User: The target is an ankyrin repeat domain-containing protein from Alphaproteobacteria.

Target sequence: MATTSSTASPQLPQAFIAAAKAGDTDTIRRMLDSGFTAINHVEPQTGFTALHYAAARNARGVLKLLLATGACDYSLRDRQGRTAARLAVEVADNPAAGRLLYDKLHAQHPQAEPTTGDEQGLRAAPQQRRR

Starting nanobody, numbered sequentially: EVQLVESGGGLVQTGDSLRLSCAASGSSGRFPLMAWFRQAPGKQRELVARVSILGTTKYADFAKVRFTISRDTAKQTVYLQMSSLRPEDTAVYYCAVGRNGRDYWGQGTQVTVSS

Here is the predicted structure of the unmutated complex.
């Protein structure tokens, strides 16, 4: 019988996505604590990651845990070309979460900030005292 | 491409302490799981300790009292503080990280504990 030397627990990425979609913060926490590693797994049908679902559904507990990991790729776009920041604004109607996710994207990928047709100041003006 | 560089190994005497370090490079973002393994001559590689992205640690029984794993998220670095070293701790120590269901391994650093 072979002995494994893996760092990761064998857990299905689909379960992580489903937990994010359901806003199930406890399952997300348990999976992360147990060593789940596919945090940026992309659901093929939608192009959504767990972060997209948390943003689109305004799942604040899941969003907080995902942000705390520091392992999210904020630049990932769904099949409609949307980042999680855009979903937070357009789908969840949560401009505060949208600004936070946009700031994370900009910090992670400084070269991605300007978009075609946008004035840079309109997109880059979050208030300094927000946390 | 993920690259892992272990350091801090060497030859020490029984009762000494060592701190192993492992720096991850070639990737942006944090690793959800970081760990130390060891392999003594003639033995299979075994987990020493692991730390999750949320900071939850787990230790092998032999390591629970004498070893401490920690990570520095800003530096993408994992550490293993080893104290009260014994000759049976002699092994090659490997850093490992997990991301996207894959394991990445360092080259290993030799720790030799003389009596």
């Amino acid at each position: 019988m072979a002995t494994t030397s893996s760092t990761a627990s064998p857990q299905l990425p689909q379960a992580f996505i489903a937990a994010a979609k359901a806003g199930d913060t406890d399952t997300i926490r348990r999976m992360l604590d147990s060593g789940f590693t596919a945090i940026n797994h992309v659901e093929p049908q939608t192009g959504f990651t767990a972060l997209h679902y948390a943003a689109a559904r305004n799942a604040r507990g899941v969003l907080k845990l995902l942000l705390a990991t520091g392992a999210c790729d904020y630049s990932l776009r769904d099949r409609q070309g949307r980042t999680a920041a855009r979903l937070a604004v357009e789908v969840a109607d949560n401009p505060a979460a949208g600004r936070l996710l946009y700031d994370k994207l900009h910090a992670q990928h400084p070269q991605a900030e300007p978009t075609t047709g946008d004035e840079q100041g309109l997109r880059a003006a979050p208030q300094q005292r927000r946390r | 491409e993920v690259q892992l560089v272990e350091s801090g190994g060497g030859l020490v005497q029984t009762g000494d302490s060592l701190r192993l370090s492992c720096a991850a490079s070639g990737s942006s973002g944090r690793f959800p799981l970081m760990a130390w393994f060891r392999q003594a001559p003639g033995k299979q590689r075994e987990l020493v300790a692991r730390v999750s992205i949320l900071g939850t640690t787990k230790y092998a029984d032999f390591a629970k009292v004498r070893f401490t794993i920690s990570r520095d998220t800003a530096k993408q670095t994992v550490y293993l503080q080893m104290s009260s070293l014994r000759p049976e701790d002699t092994a090659v120590y490997y850093c490992a990280v997990g991301r996207n269901g894959r394991d990445y391994w360092g080259q290993g650093t030799q720790v030799t504990v003389s009596s």

Reply: None of these binders has been made or assayed, so every structure and outcome is a prediction.

User: What do the nanobody mutations Ile53→Leu and Asp103→Thr do together?

Reply: They bring a large predicted loss. In CDR3, Asp103 hydrogen-bonds to the target's Ser6 and Thr7, whereas the shorter, neutral threonine makes no lasting contact. In CDR2, Leu53 keeps the target's Thr69 but lets go of its Leu32. Losing the hydrogen bonds probably matters, though the pair doesn't separate the causes. The starting design remains the incumbent.

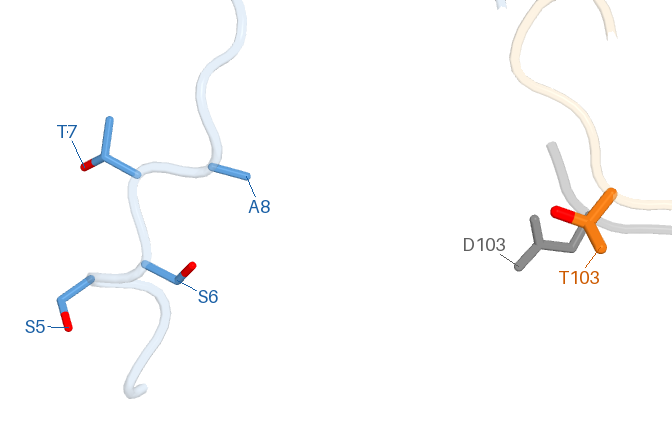
Asp103→Thr beside target Ser5 to Ala8, with the old side chain gray, the new one orange and target residues blue. In every panel, a dashed line is a polar contact in that particular model; the text goes by what most predictions agree on, which may be fewer bonds.

User: How about Arg30→Tyr, Pro32→Arg, Gly98→Asn and Asp103→Glu?

Reply: The predicted effect is strongly negative, and no reliable binding arrangement emerges. In the incumbent's CDR1, Arg30 hydrogen-bonds to the backbone of target Ala68 and Thr69, while Pro32 rests against target Thr37 and Ile39. Both change alongside Asp103 and Gly98, so no single mutation can be blamed.

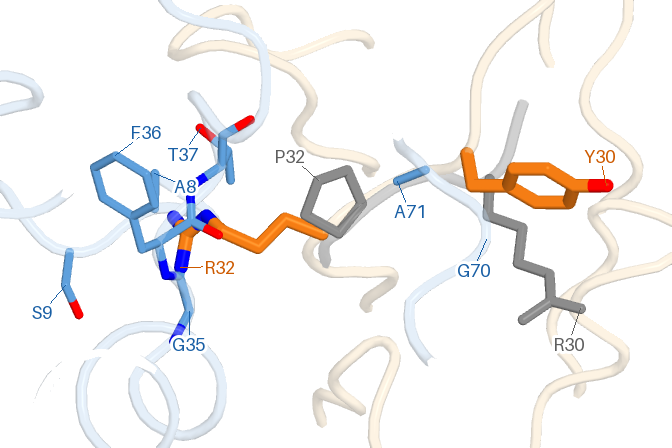
Arg30→Tyr and Pro32→Arg, laid onto the incumbent's pose, near target Thr37, Gly70 and Ala71.

User: And Pro32→Tyr with Arg50→Ser?

Reply: This pair is predicted to be very damaging. Tyr32 keeps proline's partners and adds target Ala71, but Ser50 in CDR2 lacks arginine's hydrogen bond to the backbone of target Ser34. The nanobody shifts, and its Asn100 loses a backbone hydrogen bond with target Thr37. An added contact evidently need not make a better interface.

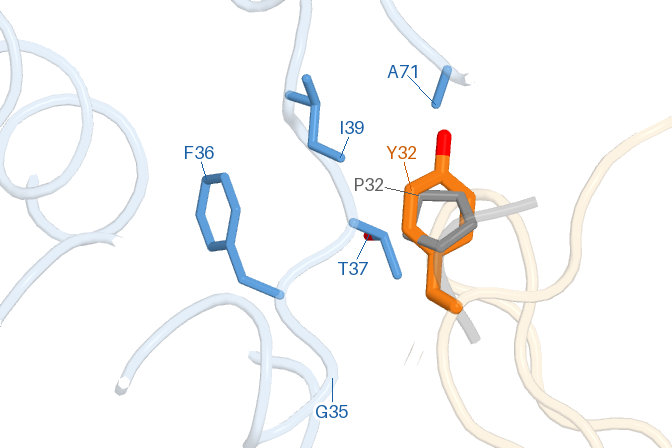
Pro32→Tyr with target Thr37, Ile39 and Ala71.

User: What happens with Pro32→Glu and Ser52→Asp?

Reply: A large loss is predicted, with the nanobody's placement left uncertain. Ser52 in CDR2 lies against target Asp33, so an aspartate there could be repelled. Glu32 would also bring a charge toward the target's hydrophobic Ile39. Either could contribute.

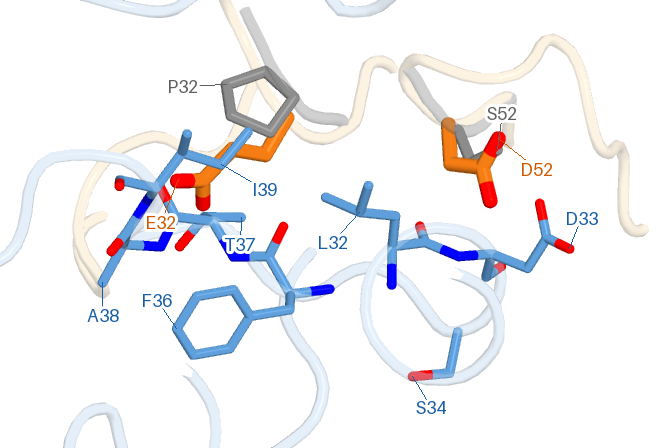
Pro32→Glu and Ser52→Asp, superimposed on the incumbent's pose, near target Asp33, Thr37 and Ile39.

User: What about Gly29→Thr with Ser52→His?

Reply: Their predicted effect is sharply negative. Gly29 in CDR1 only grazes target Gly70, and histidine needs more room than serine beside target Asp33. Crowding is possible, but there is no trustworthy model of the complex to show it.

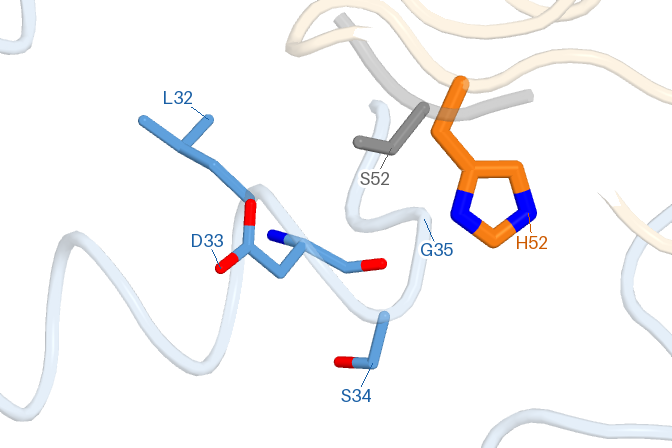
Ser52→His beside target Leu32 to Gly35.

User: How do Ser52→Leu and Arg99→Lys fare?

Reply: They give a predicted loss. Leu52 touches target Asp33 and Gly35, and the nanobody's Leu54 gains target Thr69, but its Thr56 no longer hydrogen-bonds to Asp33. Position 99 in CDR3 only brushes target Thr37 with either residue. Leucine may be disturbing the polar contact next door.

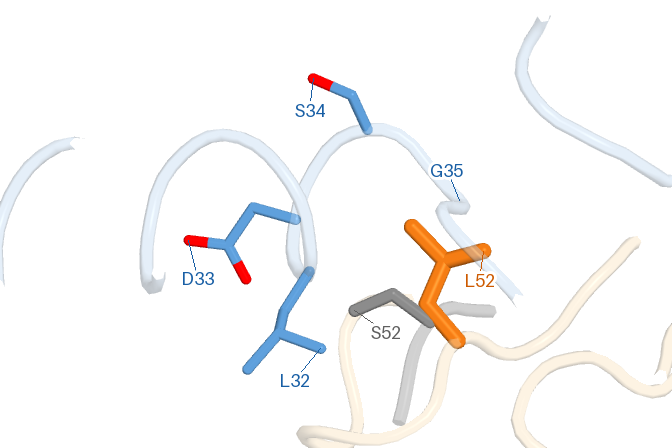
Ser52→Leu near target Asp33 and Gly35.

User: What comes of Arg30→Val and Ile53→Tyr?

Reply: They are predicted to be highly damaging, and the nanobody finds no convincing position. Valine's side chain cannot donate hydrogen bonds to the target backbone as Arg30 does. Tyrosine may also be too bulky for the place Ile53 occupies between target Leu32 and Thr69.

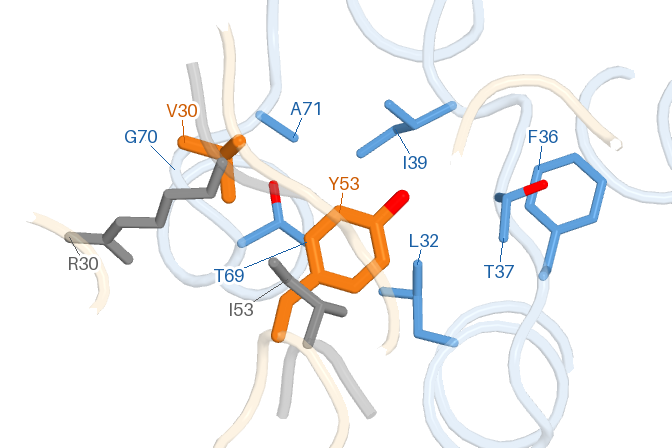
Ile53→Tyr and Arg30→Val with target Leu32, Thr69 and Gly70.

User: And two aromatics, Ser52→Trp and Leu54→Phe?

Reply: The result is a large predicted loss. The incumbent sets Ser52 against target Asp33 and Leu54 against target Leu32, both on a helix. Two rings may overfill that space, although the variant's placement is too uncertain to tell.

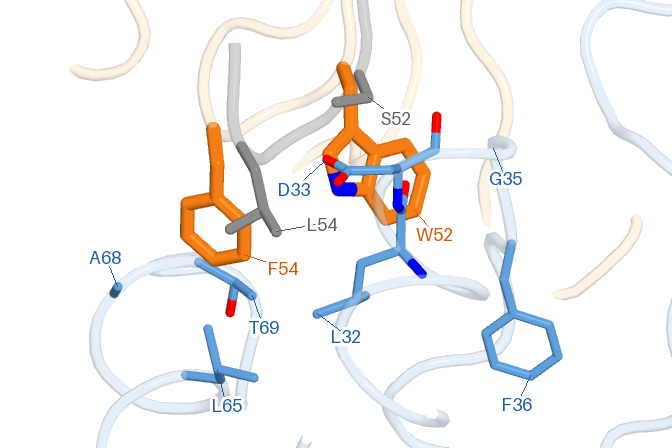
Leu54→Phe and Ser52→Trp, overlaid on the incumbent's pose, near target Leu32, Asp33 and Leu65.

User: What if Leu54→Phe comes with Thr56→Pro?

Reply: The predicted effect is strongly negative, with no dependable complex. Proline removes the hydroxyl that Thr56 offers target Asp33, and it restricts the CDR2 backbone. Phenylalanine's own share remains unknown.

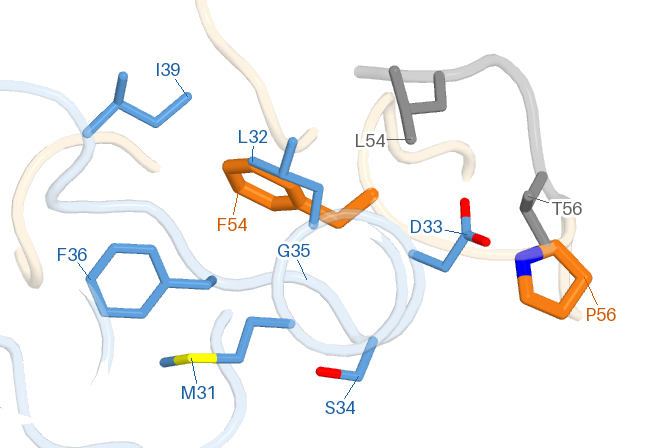
Leu54→Phe and Thr56→Pro, laid onto the incumbent's pose, beside target Leu32 and Asp33.

User: How about Leu54→Tyr with Asp103→Lys?

Reply: This combination is predicted to be very damaging, and its binding geometry is unresolved. It swaps the leucine facing target Leu32 for a ring, and replaces the hydrogen-bond acceptor facing target Ser6 and Thr7 with a long, positive donor. The starting design is still the incumbent.

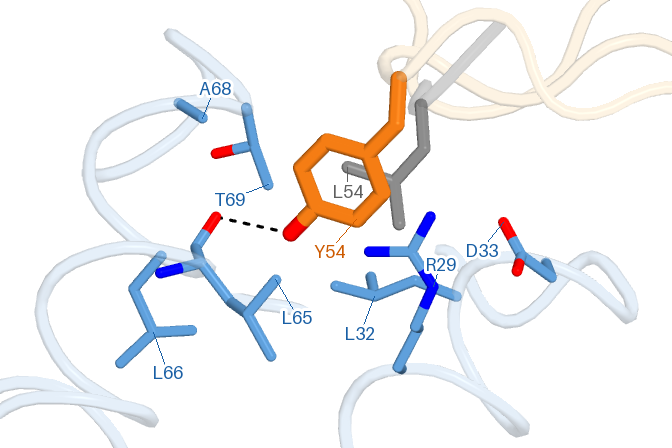
Leu54→Tyr among target Leu32, Leu65 and Thr69.

User: What do Arg30→Asn and Ile53→Val do?

Reply: They yield a predicted gain and become part of the new incumbent. Asn30 gives up target Ala68 but keeps the hydrogen bond to the backbone of Thr69, and forms a backbone-to-backbone one with Gly70. Val53 retains target Thr69 while releasing Leu32. Elsewhere, the nanobody's Asn100 gains a hydrogen bond to target Asn40, and its Ser52 eases off target Asp33. The smaller side chains may let the loops settle better, but neither earns the credit alone.

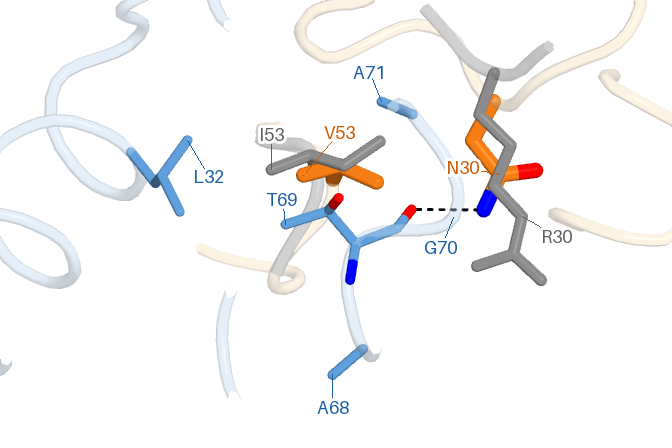
Arg30→Asn and Ile53→Val near target Ala68, Thr69 and Gly70.

User: On that design, what about Gly98→Ile and Asp103→Glu?

Reply: A large loss is predicted, so neither is kept. Ile98 presses against target Thr37, which glycine only skims, but Glu103 holds none of aspartate's hydrogen bonds to target Ser6 and Thr7. The charge is unchanged, which suggests that length matters there, though the added bulk at 98 could also interfere.

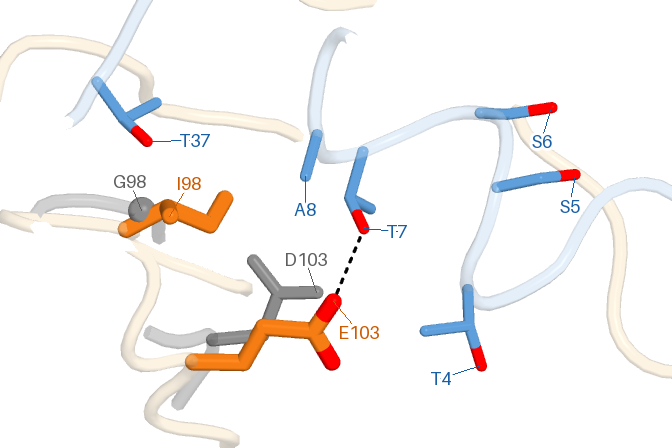
Asp103→Glu and Gly98→Ile with target Ser6, Thr7 and Thr37.

User: And Arg99→Leu with Asn100→Asp?

Reply: These are predicted to be advantageous, and both join the incumbent. Leu99 is as marginal to target Thr37 as arginine is. Asp100 keeps the backbone hydrogen bond with Thr37 but loses the one to target Asn40. The contacts don't explain the gain.

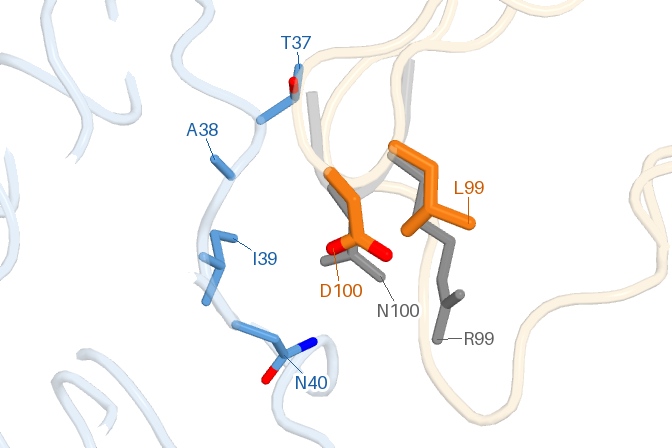
Asn100→Asp and Arg99→Leu beside target Thr37 to Asn40.

User: What happens with Ser28→Arg, Gly29→Val, Thr56→Glu and Ala96→Ser?

Reply: The predicted effect is positive, and all four carry forward. In CDR1, Ser28 touches target Gln108 and bonds to it through its own backbone; Arg28 instead hydrogen-bonds to that residue's backbone and lies against His109. Val29 contacts target Ala71 and Asp73, where glycine offers almost nothing. Glu56 trades a hydrogen bond with target Asp33 for a nearby like charge, and Ser96 in CDR3 makes no stable contact. The broader CDR1 contact may outweigh that repulsion, so the gain doesn't show that glutamate helps.

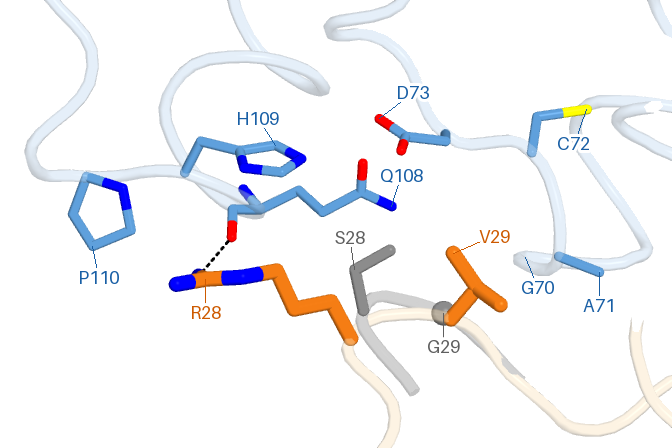
Gly29→Val and Ser28→Arg with target Ala71, Asp73, Gln108 and His109.

User: How do Arg28→Ile, Ser52→Gly, Gly98→Ala and Arg102→Leu fare?

Reply: They produce a large predicted loss, and the incumbent stays. Ile28 loses arginine's hydrogen bond and merely grazes target Gln108 and His109. Ala98 meets target Thr37, but Gly52 and Leu102 drop what little contact their predecessors have. The nanobody shifts and its Arg50 stops resting on target Ser34, so the damage may be spread across several sites.

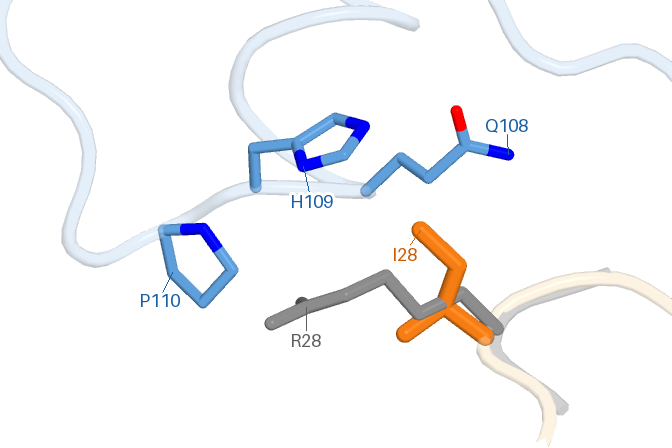
Arg28→Ile beside target Gln108, His109 and Pro110.

User: Which design is best overall?

Reply: It is the one carrying Ser28→Arg, Gly29→Val, Arg30→Asn, Ile53→Val, Thr56→Glu, Ala96→Ser, Arg99→Leu and Asn100→Asp. It shows a large predicted gain over the start, with a confidently modelled interface.

Final sequence: EVQLVESGGGLVQTGDSLRLSCAASGSRVNFPLMAWFRQAPGKQRELVARVSVLGETKYADFAKVRFTISRDTAKQTVYLQMSSLRPEDTAVYYCSVGLDGRDYWGQGTQVTVSS

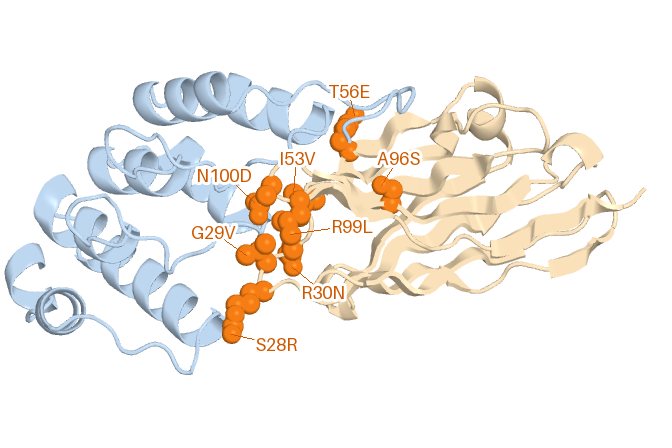
The final complex, with the target pale blue, the nanobody pale orange and side chains that differ from the start as orange spheres.

User: So what does this target want from a binder?

Reply: The predictions favor hydrogen bonds to its exposed backbone, supported by modest hydrophobic side chains. In CDR1, that means donors at 28 and 30, arginine for target Gln108 and asparagine for target Thr69, with Val29 against target Ala71 and Pro32 against target Thr37 and Ile39. In CDR2, it means Arg50 reaching the backbone of target Ser34, serine at 52, and aliphatic Val53 and Leu54 against the helical residues Thr69, Leu32 and Leu65 of the target. In CDR3, the backbone at 100 and 101 holds target Thr37.

The predictions also favor keeping Asp103, since every variant replacing it fares much worse, although its hydrogen bonds are not among the final design's steady contacts. They disfavor aromatic rings at 52 to 54 and replacements of Pro32, Ser52 or Gly98. Because every round combines mutations, these preferences are inferences from groups of changes.